# Editing a nanobody against a bacterial S4 domain protein

The target, a bacterial RNA-binding S4 domain-containing protein: MPSTQPITEDYIKLDSFLKWQNLVDTGGAAKQMIQDGEIRVNGKIETRRGRKLVKGDKVTFKGKTLTVEI

The starting nanobody: ELQLVESGGGLVQAGGSLTVSCAASGDIFGIKISGWSRQAPGKERELVAEIFSSGRTNYADTVKGRFTISRDNAKNTLYLQMNSLKPEDTAMYYCAALTRVSSGLLAVHWGQGTQVTVSG

Computed backbone of the complex, before any changes:
């Protein structure tokens, strides 16, 4: 079959990941932390709250790195 | 919509045991990860246990060996068995779910919480 259907992989947005990990209480707090450049994804500063994270992605803040496990 | 309702909290003596429960209803299809968080007065919320759809579990170091998360799929109920309780375990315990809400997208849902108080 032609590959016209999207490959659906589970993902979590960066702001939701921070909430799940209990690093922030609200989406607004998550947004501010991200926009201030406090978060790295796979080693690079990420400023988009809606950055899609998939299994295996690494999220770093304050020197700690968490692996996305979904 | 997904609804999560905790129960089973209460007062227990240090060294004792308690089980808290979380009944899930509504849009329960698509739950990928279920878990328990807790928040003590004046402290940040802490994710203490999670269970994946595969049955695999993960625990915070602060509760490893003392707490057990489990799920009864026939009853759509999540459990947290808490043994060897300490005053430091005193907190509001929240049921949480990471659930698929659209094509691939996971979102977080929380319950209202149940209070666990451990007296020494």
């Amino acid at each position: 079959m032609p590959s016209t259907q999207p490959i659906t992989e589970d993902y979590i947005k960066l702001d939701s990941f921070l909430k799940w990990q209990n690093l922030v209480d609200t989406g607004g707090a998550a947004k501010q932390m991200i926009q201030d450049g406090e978060i790295r994804v796979n080693g690079k500063i990420e400023t988009r709250r809606g950055r899609k994270l998939v299994k295996g992605d690494k999220v770093t803040f304050k020197g700690k790195t968490l692996t996305v496990e979904i | 919509e997904l609804q999560l309702v905790e129960s089973g909290g209460g007062l227990v003596q240090a060294g004792g045991s308690l089980t808290v429960s979380c009944a899930a209803s509504g849009d329960i299809f698509g739950i990928k990860i279920s878990g328990w968080s807790r928040q003590a007065p004046g402290k940040e919320r802490e994710l203490v246990a999670e269970i994946f759809s595969s049955g695999r579990t993960n625990y915070a170091d602060t509760v490893k060996g003392r707490f057990t998360i489990s799920r009864d799929n026939a009853k759509n109920t999540l459990y947290l068995q808490m043994n060897s309780l300490k005053p430091e375990d005193t907190a509001m315990y929240y049921c949480a779910a990471l659930t698929r809400v659209s094509s691939g997208l996971l979102a977080v849902h929380w319950g209202q919480g149940t209070q666990v108080t451990v007296s020494g």

The site on the target combines a helical patch (S16, K19 and W20), a strand (Y11, I12 and K13) and loop residues (T8, E9, D10, N22, E69 and I70). The nanobody's CDR3 pairs with the strand through its backbone, while CDR1 and CDR2 form salt bridges with target D10 and E69, respectively. Numbering is sequential along each chain and follows no antibody scheme.

All structures and outcomes here are computed by comparing predicted interfaces, and none is measured. Each mutant is made from the best design so far, the incumbent, and judged against it. Edits always refer to the binder.

## CDR3 along the target's strand

S103P, in CDR3, is expected to leave affinity about the same. The serine only grazes target T8 and Y11, and the proline only grazes Y11, so there seems little to gain or lose. The starting design remains the incumbent.

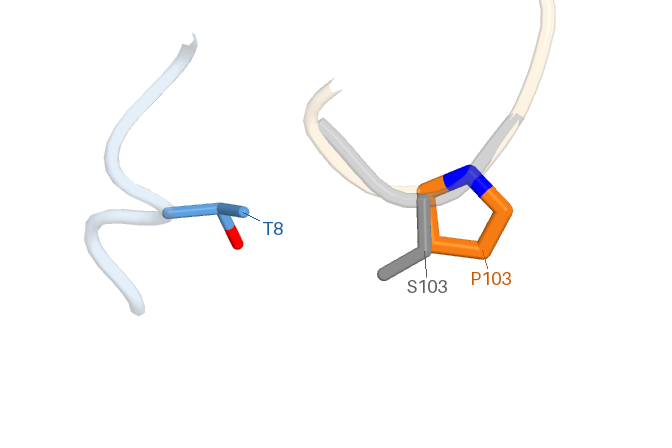
S103P near target T8, with the old side chain in gray, the new one in orange and the target in blue. Each close-up shows one of several predicted models, with close polar atoms joined by dashes; some don't hold up in repeat predictions, and the text doesn't count them.

L106K is expected to reduce affinity sharply. The leucine rests against target D10, Y11 and I70, and its backbone hydrogen-bonds to that of Y11. With lysine, the nanobody cannot be placed reliably, perhaps because a charged group is costly to shield from water where a nonpolar one used to pack.

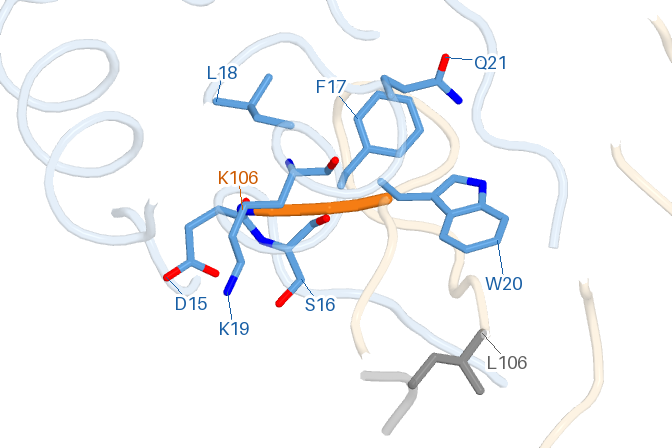
L106K laid onto the earlier design's pose, with target residues D15 through Q21.

Next door, L105E makes no appreciable difference to predicted affinity. Glutamate lies against target Y11 and K13 as leucine does, adding a hydrogen bond to the first and a salt bridge to the second. These bonds may only repay the cost of taking the charge away from water. Leucine stays.

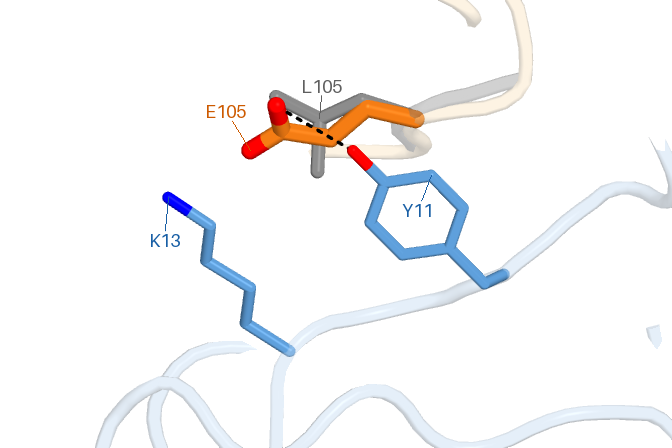
L105E beside target Y11 and K13.

## The helical patch and its surroundings

V108I, in CDR3, is expected to enhance affinity, and this mutant becomes the incumbent. Valine touches only target W20, whereas isoleucine, one carbon larger, also reaches S16 and K19. Fuller coverage of the helix is the likely benefit. Elsewhere, binder E44 comes up against target D25, although both are negatively charged.

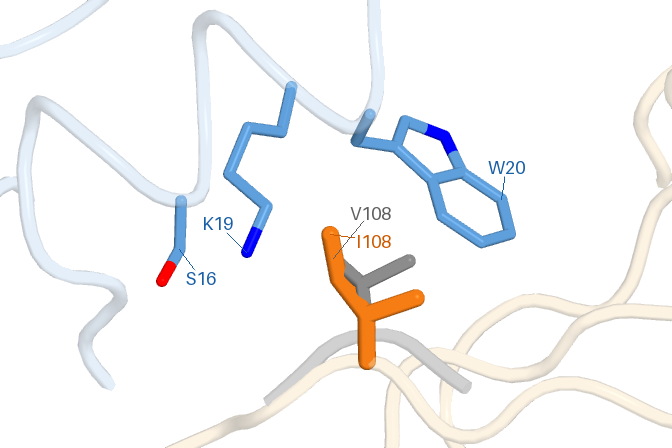
V108I with target S16, K19 and W20.

Predicted affinity rises with I33V+A97S, and both edits are carried forward. In CDR1, the incumbent's I33 contacts target W20, while valine meets both W20 and I70. Binder position 97, in CDR3, only brushes W20 as either residue. Binder E44 also stops pressing against target D25. A better fit around the tryptophan is plausible, but neither edit can be credited alone.

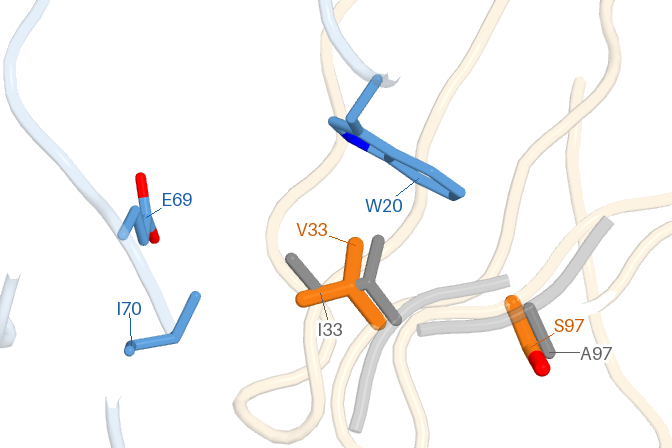
I33V+A97S with target W20, E69 and I70.

F52Y+G104Y is expected to reduce affinity and is dropped. In CDR2, Y52 keeps the phenylalanine's contact with target E69 and adds a hydrogen bond to it. In CDR3, Y104 retains the backbone pairing with target Y11 and spreads across I7 through Y11. These added contacts do not explain the loss, which could come from either edit.

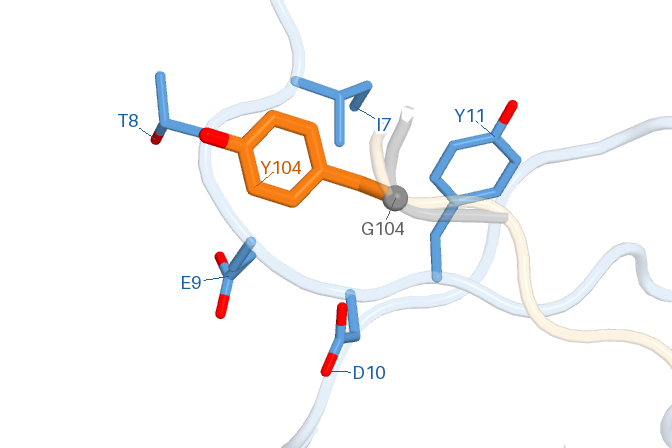
G104Y with target I7, T8, E9, D10 and Y11.

A large drop in predicted affinity follows L98Y, in CDR3. Like leucine, tyrosine sits against target I12 and W20, and it adds a hydrogen bond to the backbone of S16. Binder R56 also gains packing against target E69. The contacts show no obvious defect, though a rigid ring with a polar tip may fit this hydrophobic spot poorly.

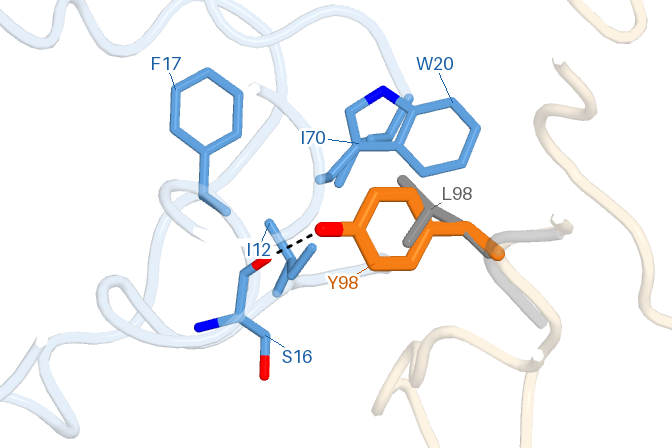
L98Y among target I12, S16, F17, W20 and I70.

The reversion I108V is expected to reduce affinity, so isoleucine stays. Valine now touches target S16 and W20 but gives up K19. This agrees with the earlier comparison and suggests that the extra carbon is still useful with binder V33 and S97 in place.

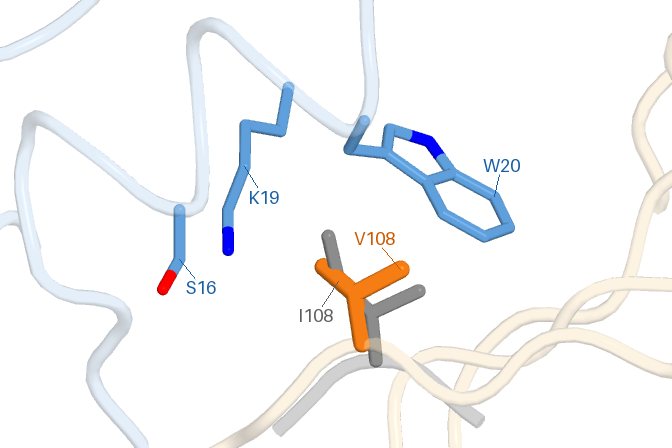
I108V with target S16, K19 and W20.

G35K, in CDR1, is expected to enhance affinity and joins the incumbent. Glycine hardly reaches target W20, but lysine lies against it and hydrogen-bonds to its backbone. Lysine's hydrocarbon stem suits an aromatic surface and its amine suits a backbone carbonyl. Together these apparently outweigh the loss of binder V33's contact with target I70 and binder E50's hydrogen bond to W20.

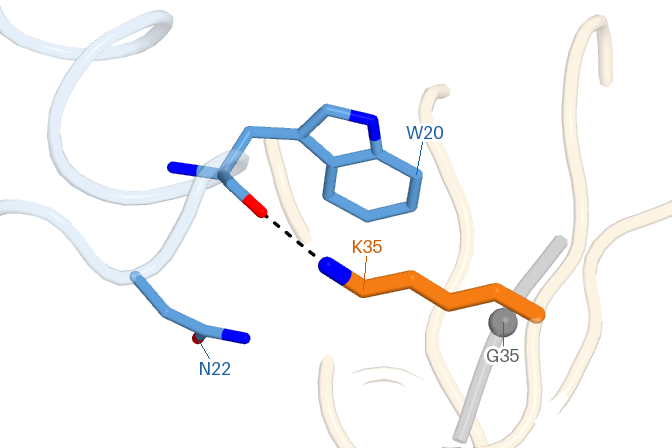
G35K beside target W20 and N22.

With I108Y, predicted affinity falls steeply. Isoleucine fits against target S16, K19 and W20, while the tyrosine mutant has no dependable modelled arrangement. Taken with valine, this suggests a narrow size preference, in which valine covers too little of the helix and tyrosine is too bulky.

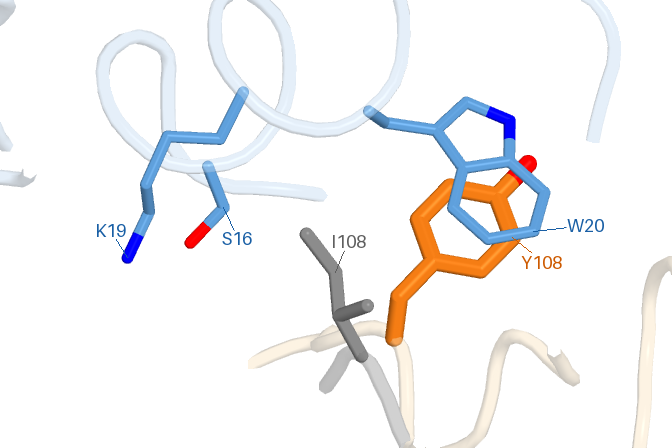
I108Y laid onto the earlier design's pose, with target S16, K19 and W20.

## The CDR1 and CDR3 loops

Expected affinity holds steady with F29A, and the edit is not kept. Neither phenylalanine nor alanine makes lasting contact with the target from this CDR1 position, which probably explains why a whole aromatic ring can be removed to so little effect.

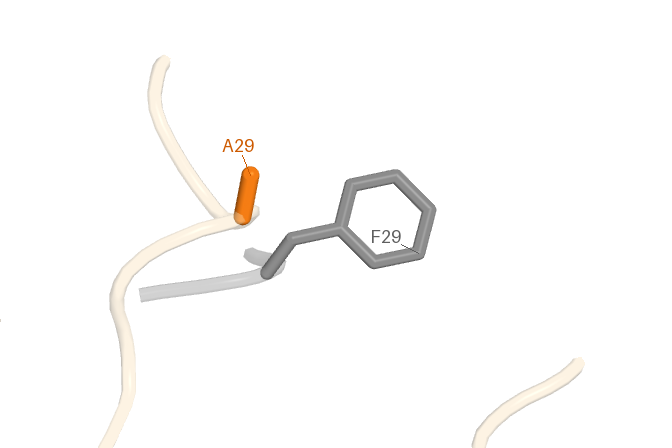
F29A, with no target residue near enough to draw.

S103G is expected to have little effect on affinity, leaving the incumbent in place. Both residues merely skim target Y11. The incumbent's hydrogen bond from R100 to the backbone of target T8 disappears at no evident cost. Since rigid proline and flexible glycine are both tolerated, binder position 103 appears undemanding.

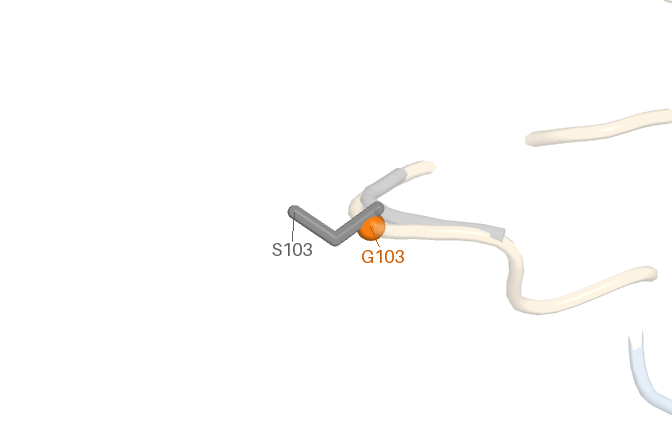
S103G, with no target residue within drawing range.

## Target W20 and the acidic loops

K35W+R56K lowers predicted affinity and is set aside. Tryptophan still leans on target W20 but lacks lysine's hydrogen bond to its backbone, while K56 in CDR2 preserves the salt bridge with target E69.

Nearby, binder S37 and E50 gain hydrogen bonds to target N22 and W20, respectively, and binder F52 gains contact with W20 as binder A96 loses it. The bond from binder R100 to target T8 also goes. Losing the amine at position 35 may matter, but its effect cannot be separated from that of R56K.

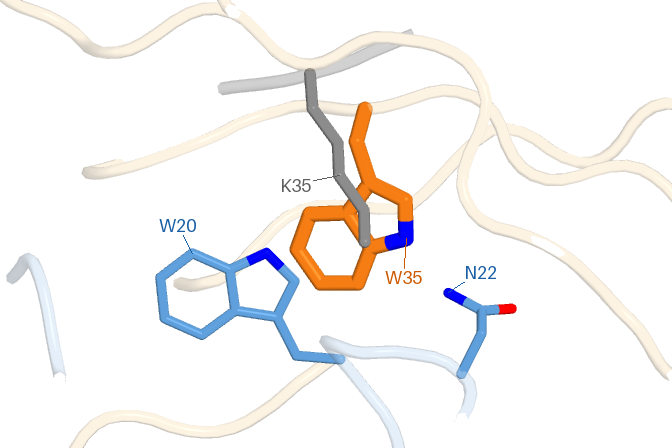
K35W beside target W20 and N22.

L98Y+R100V is expected to reduce affinity greatly. In the incumbent, L98 nestles against target I12 and W20, while R100 forms a salt bridge with target D10 and bonds to the T8 backbone. The mutant yields no trustworthy pose. Because L98Y alone is already very damaging in the predictions, this says little about R100V.

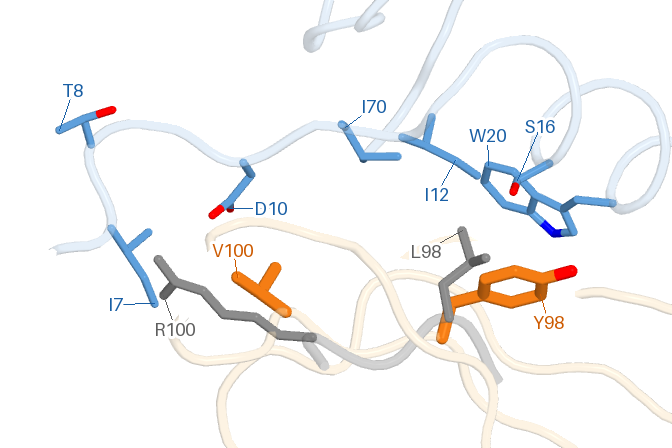
L98Y+R100V with target I7, T8, D10, I12, S16, W20 and I70.

At the same positions, L98V+R100K brings a large predicted loss of affinity. Valine keeps target W20 but no longer reaches I12, and lysine keeps the D10 salt bridge but not the bond to T8. Binder L106 picks up contact with target I12, while binder I108 loses target S16. Since the T8 bond proves dispensable in S103G, a gap left by the shorter valine is a reasonable suspect, though neither edit is tested alone.

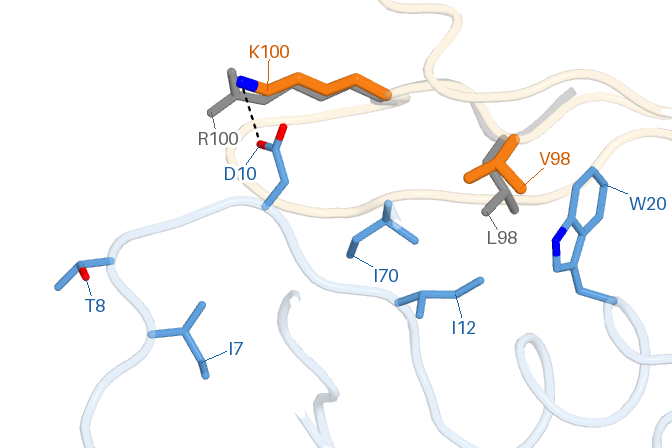
L98V+R100K with target I7, T8, D10, I12, W20 and I70.

## The strand and its neighboring charges

L106N is expected to weaken binding severely. Asparagine abandons the leucine's contacts with target D10, Y11 and I70, and instead touches K13 and hydrogen-bonds to its backbone and to S16. Binder L105 takes over D10, I70 and the backbone pairing with Y11, while binder G104 loses its own pairing. The loop appears to slip by one residue, as though pulling another leucine into the vacated spot.

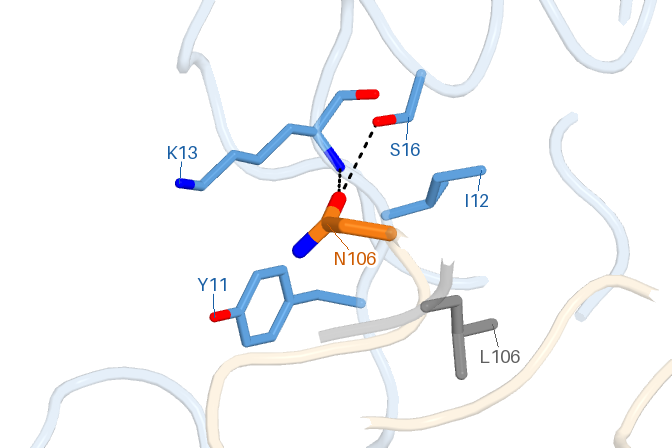
L106N with target Y11, I12, K13 and S16, the old binder laid onto the new pose.

For K32G+R56K, the expectation is reduced affinity, and neither edit is kept. Glycine removes CDR1's salt bridge with target D10, K56 maintains the one with target E69, and binder R100 loses its bond to target T8. The missing charge pair is a natural explanation. However, both mutants containing R56K fare worse, so that edit may contribute.

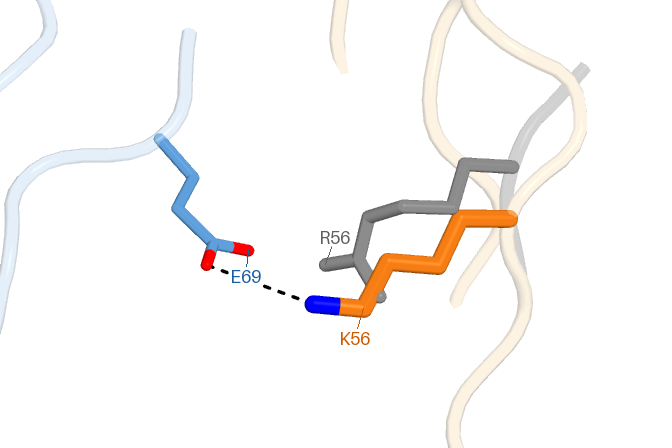
R56K beside target E69.

L106D+I108V is expected to reduce affinity by a wide margin. Aspartate leaves the leucine's site for target K13 and S16, while valine retains the contacts with S16, K19 and W20. The nanobody shifts, breaking the links from its R56, G104 and L105 to target E69, Y11 and K13, respectively. I108V is unfavorable on its own in an earlier incumbent, but replacing a packed leucine with a negative charge near target D10 probably adds to the damage.

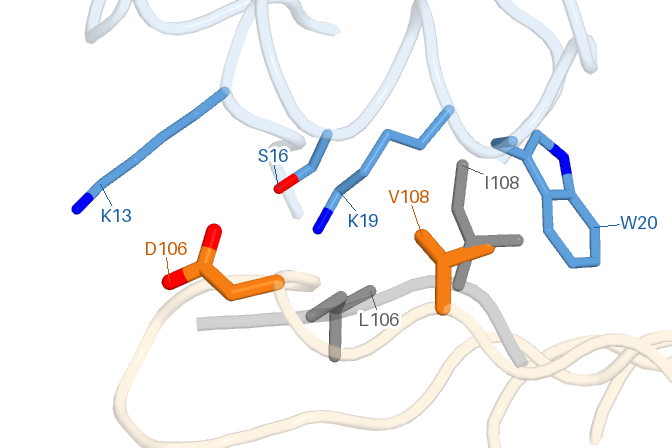
L106D+I108V with target K13, S16, K19 and W20, the old binder laid onto the new pose.

## The whole interface

The best design carries I33V+G35K+A97S+V108I. It is expected to have far higher affinity than the starting nanobody, and its interface is predicted with confidence.

Its sequence: ELQLVESGGGLVQAGGSLTVSCAASGDIFGIKVSKWSRQAPGKERELVAEIFSSGRTNYADTVKGRFTISRDNAKNTLYLQMNSLKPEDTAMYYCASLTRVSSGLLAIHWGQGTQVTVSG

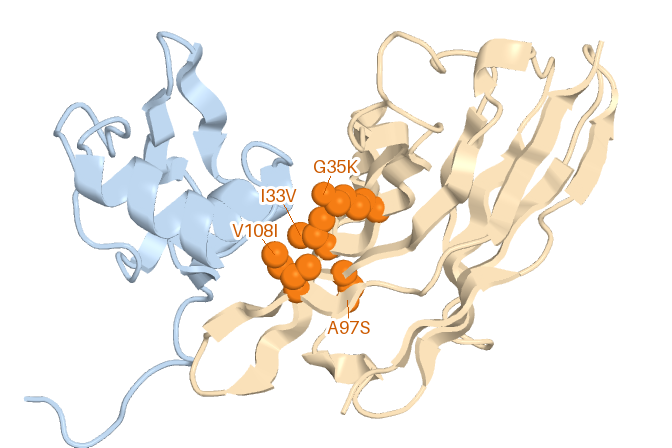
The final complex, with the target in pale blue, the binder in pale orange and the side chains that differ from the start as orange spheres.

The predictions favor a binder that covers target W20, I12 and I70 with medium-sized aliphatic side chains. That means leucine at binder positions 98 and 106 and isoleucine at 108, with G104 and L106 pairing backbone to backbone with target Y11. Lysine at binder position 35 offers W20 both packing and a hydrogen bond, while V33 and S97 are supported only as a pair.

Around this core, the favored design sets binder K32 and R100 against target D10, and binder R56 against target E69, although their individual worth is untested. Binder positions 29, 103 and 105 tolerate the substitutions tried. The predictions argue against polar or charged residues at 106, tyrosine at 98 or 108, and shortening the side chain at 108 or, less certainly, 98. On this target, they reward a side chain of suitable size and polarity more reliably than an extra hydrogen bond.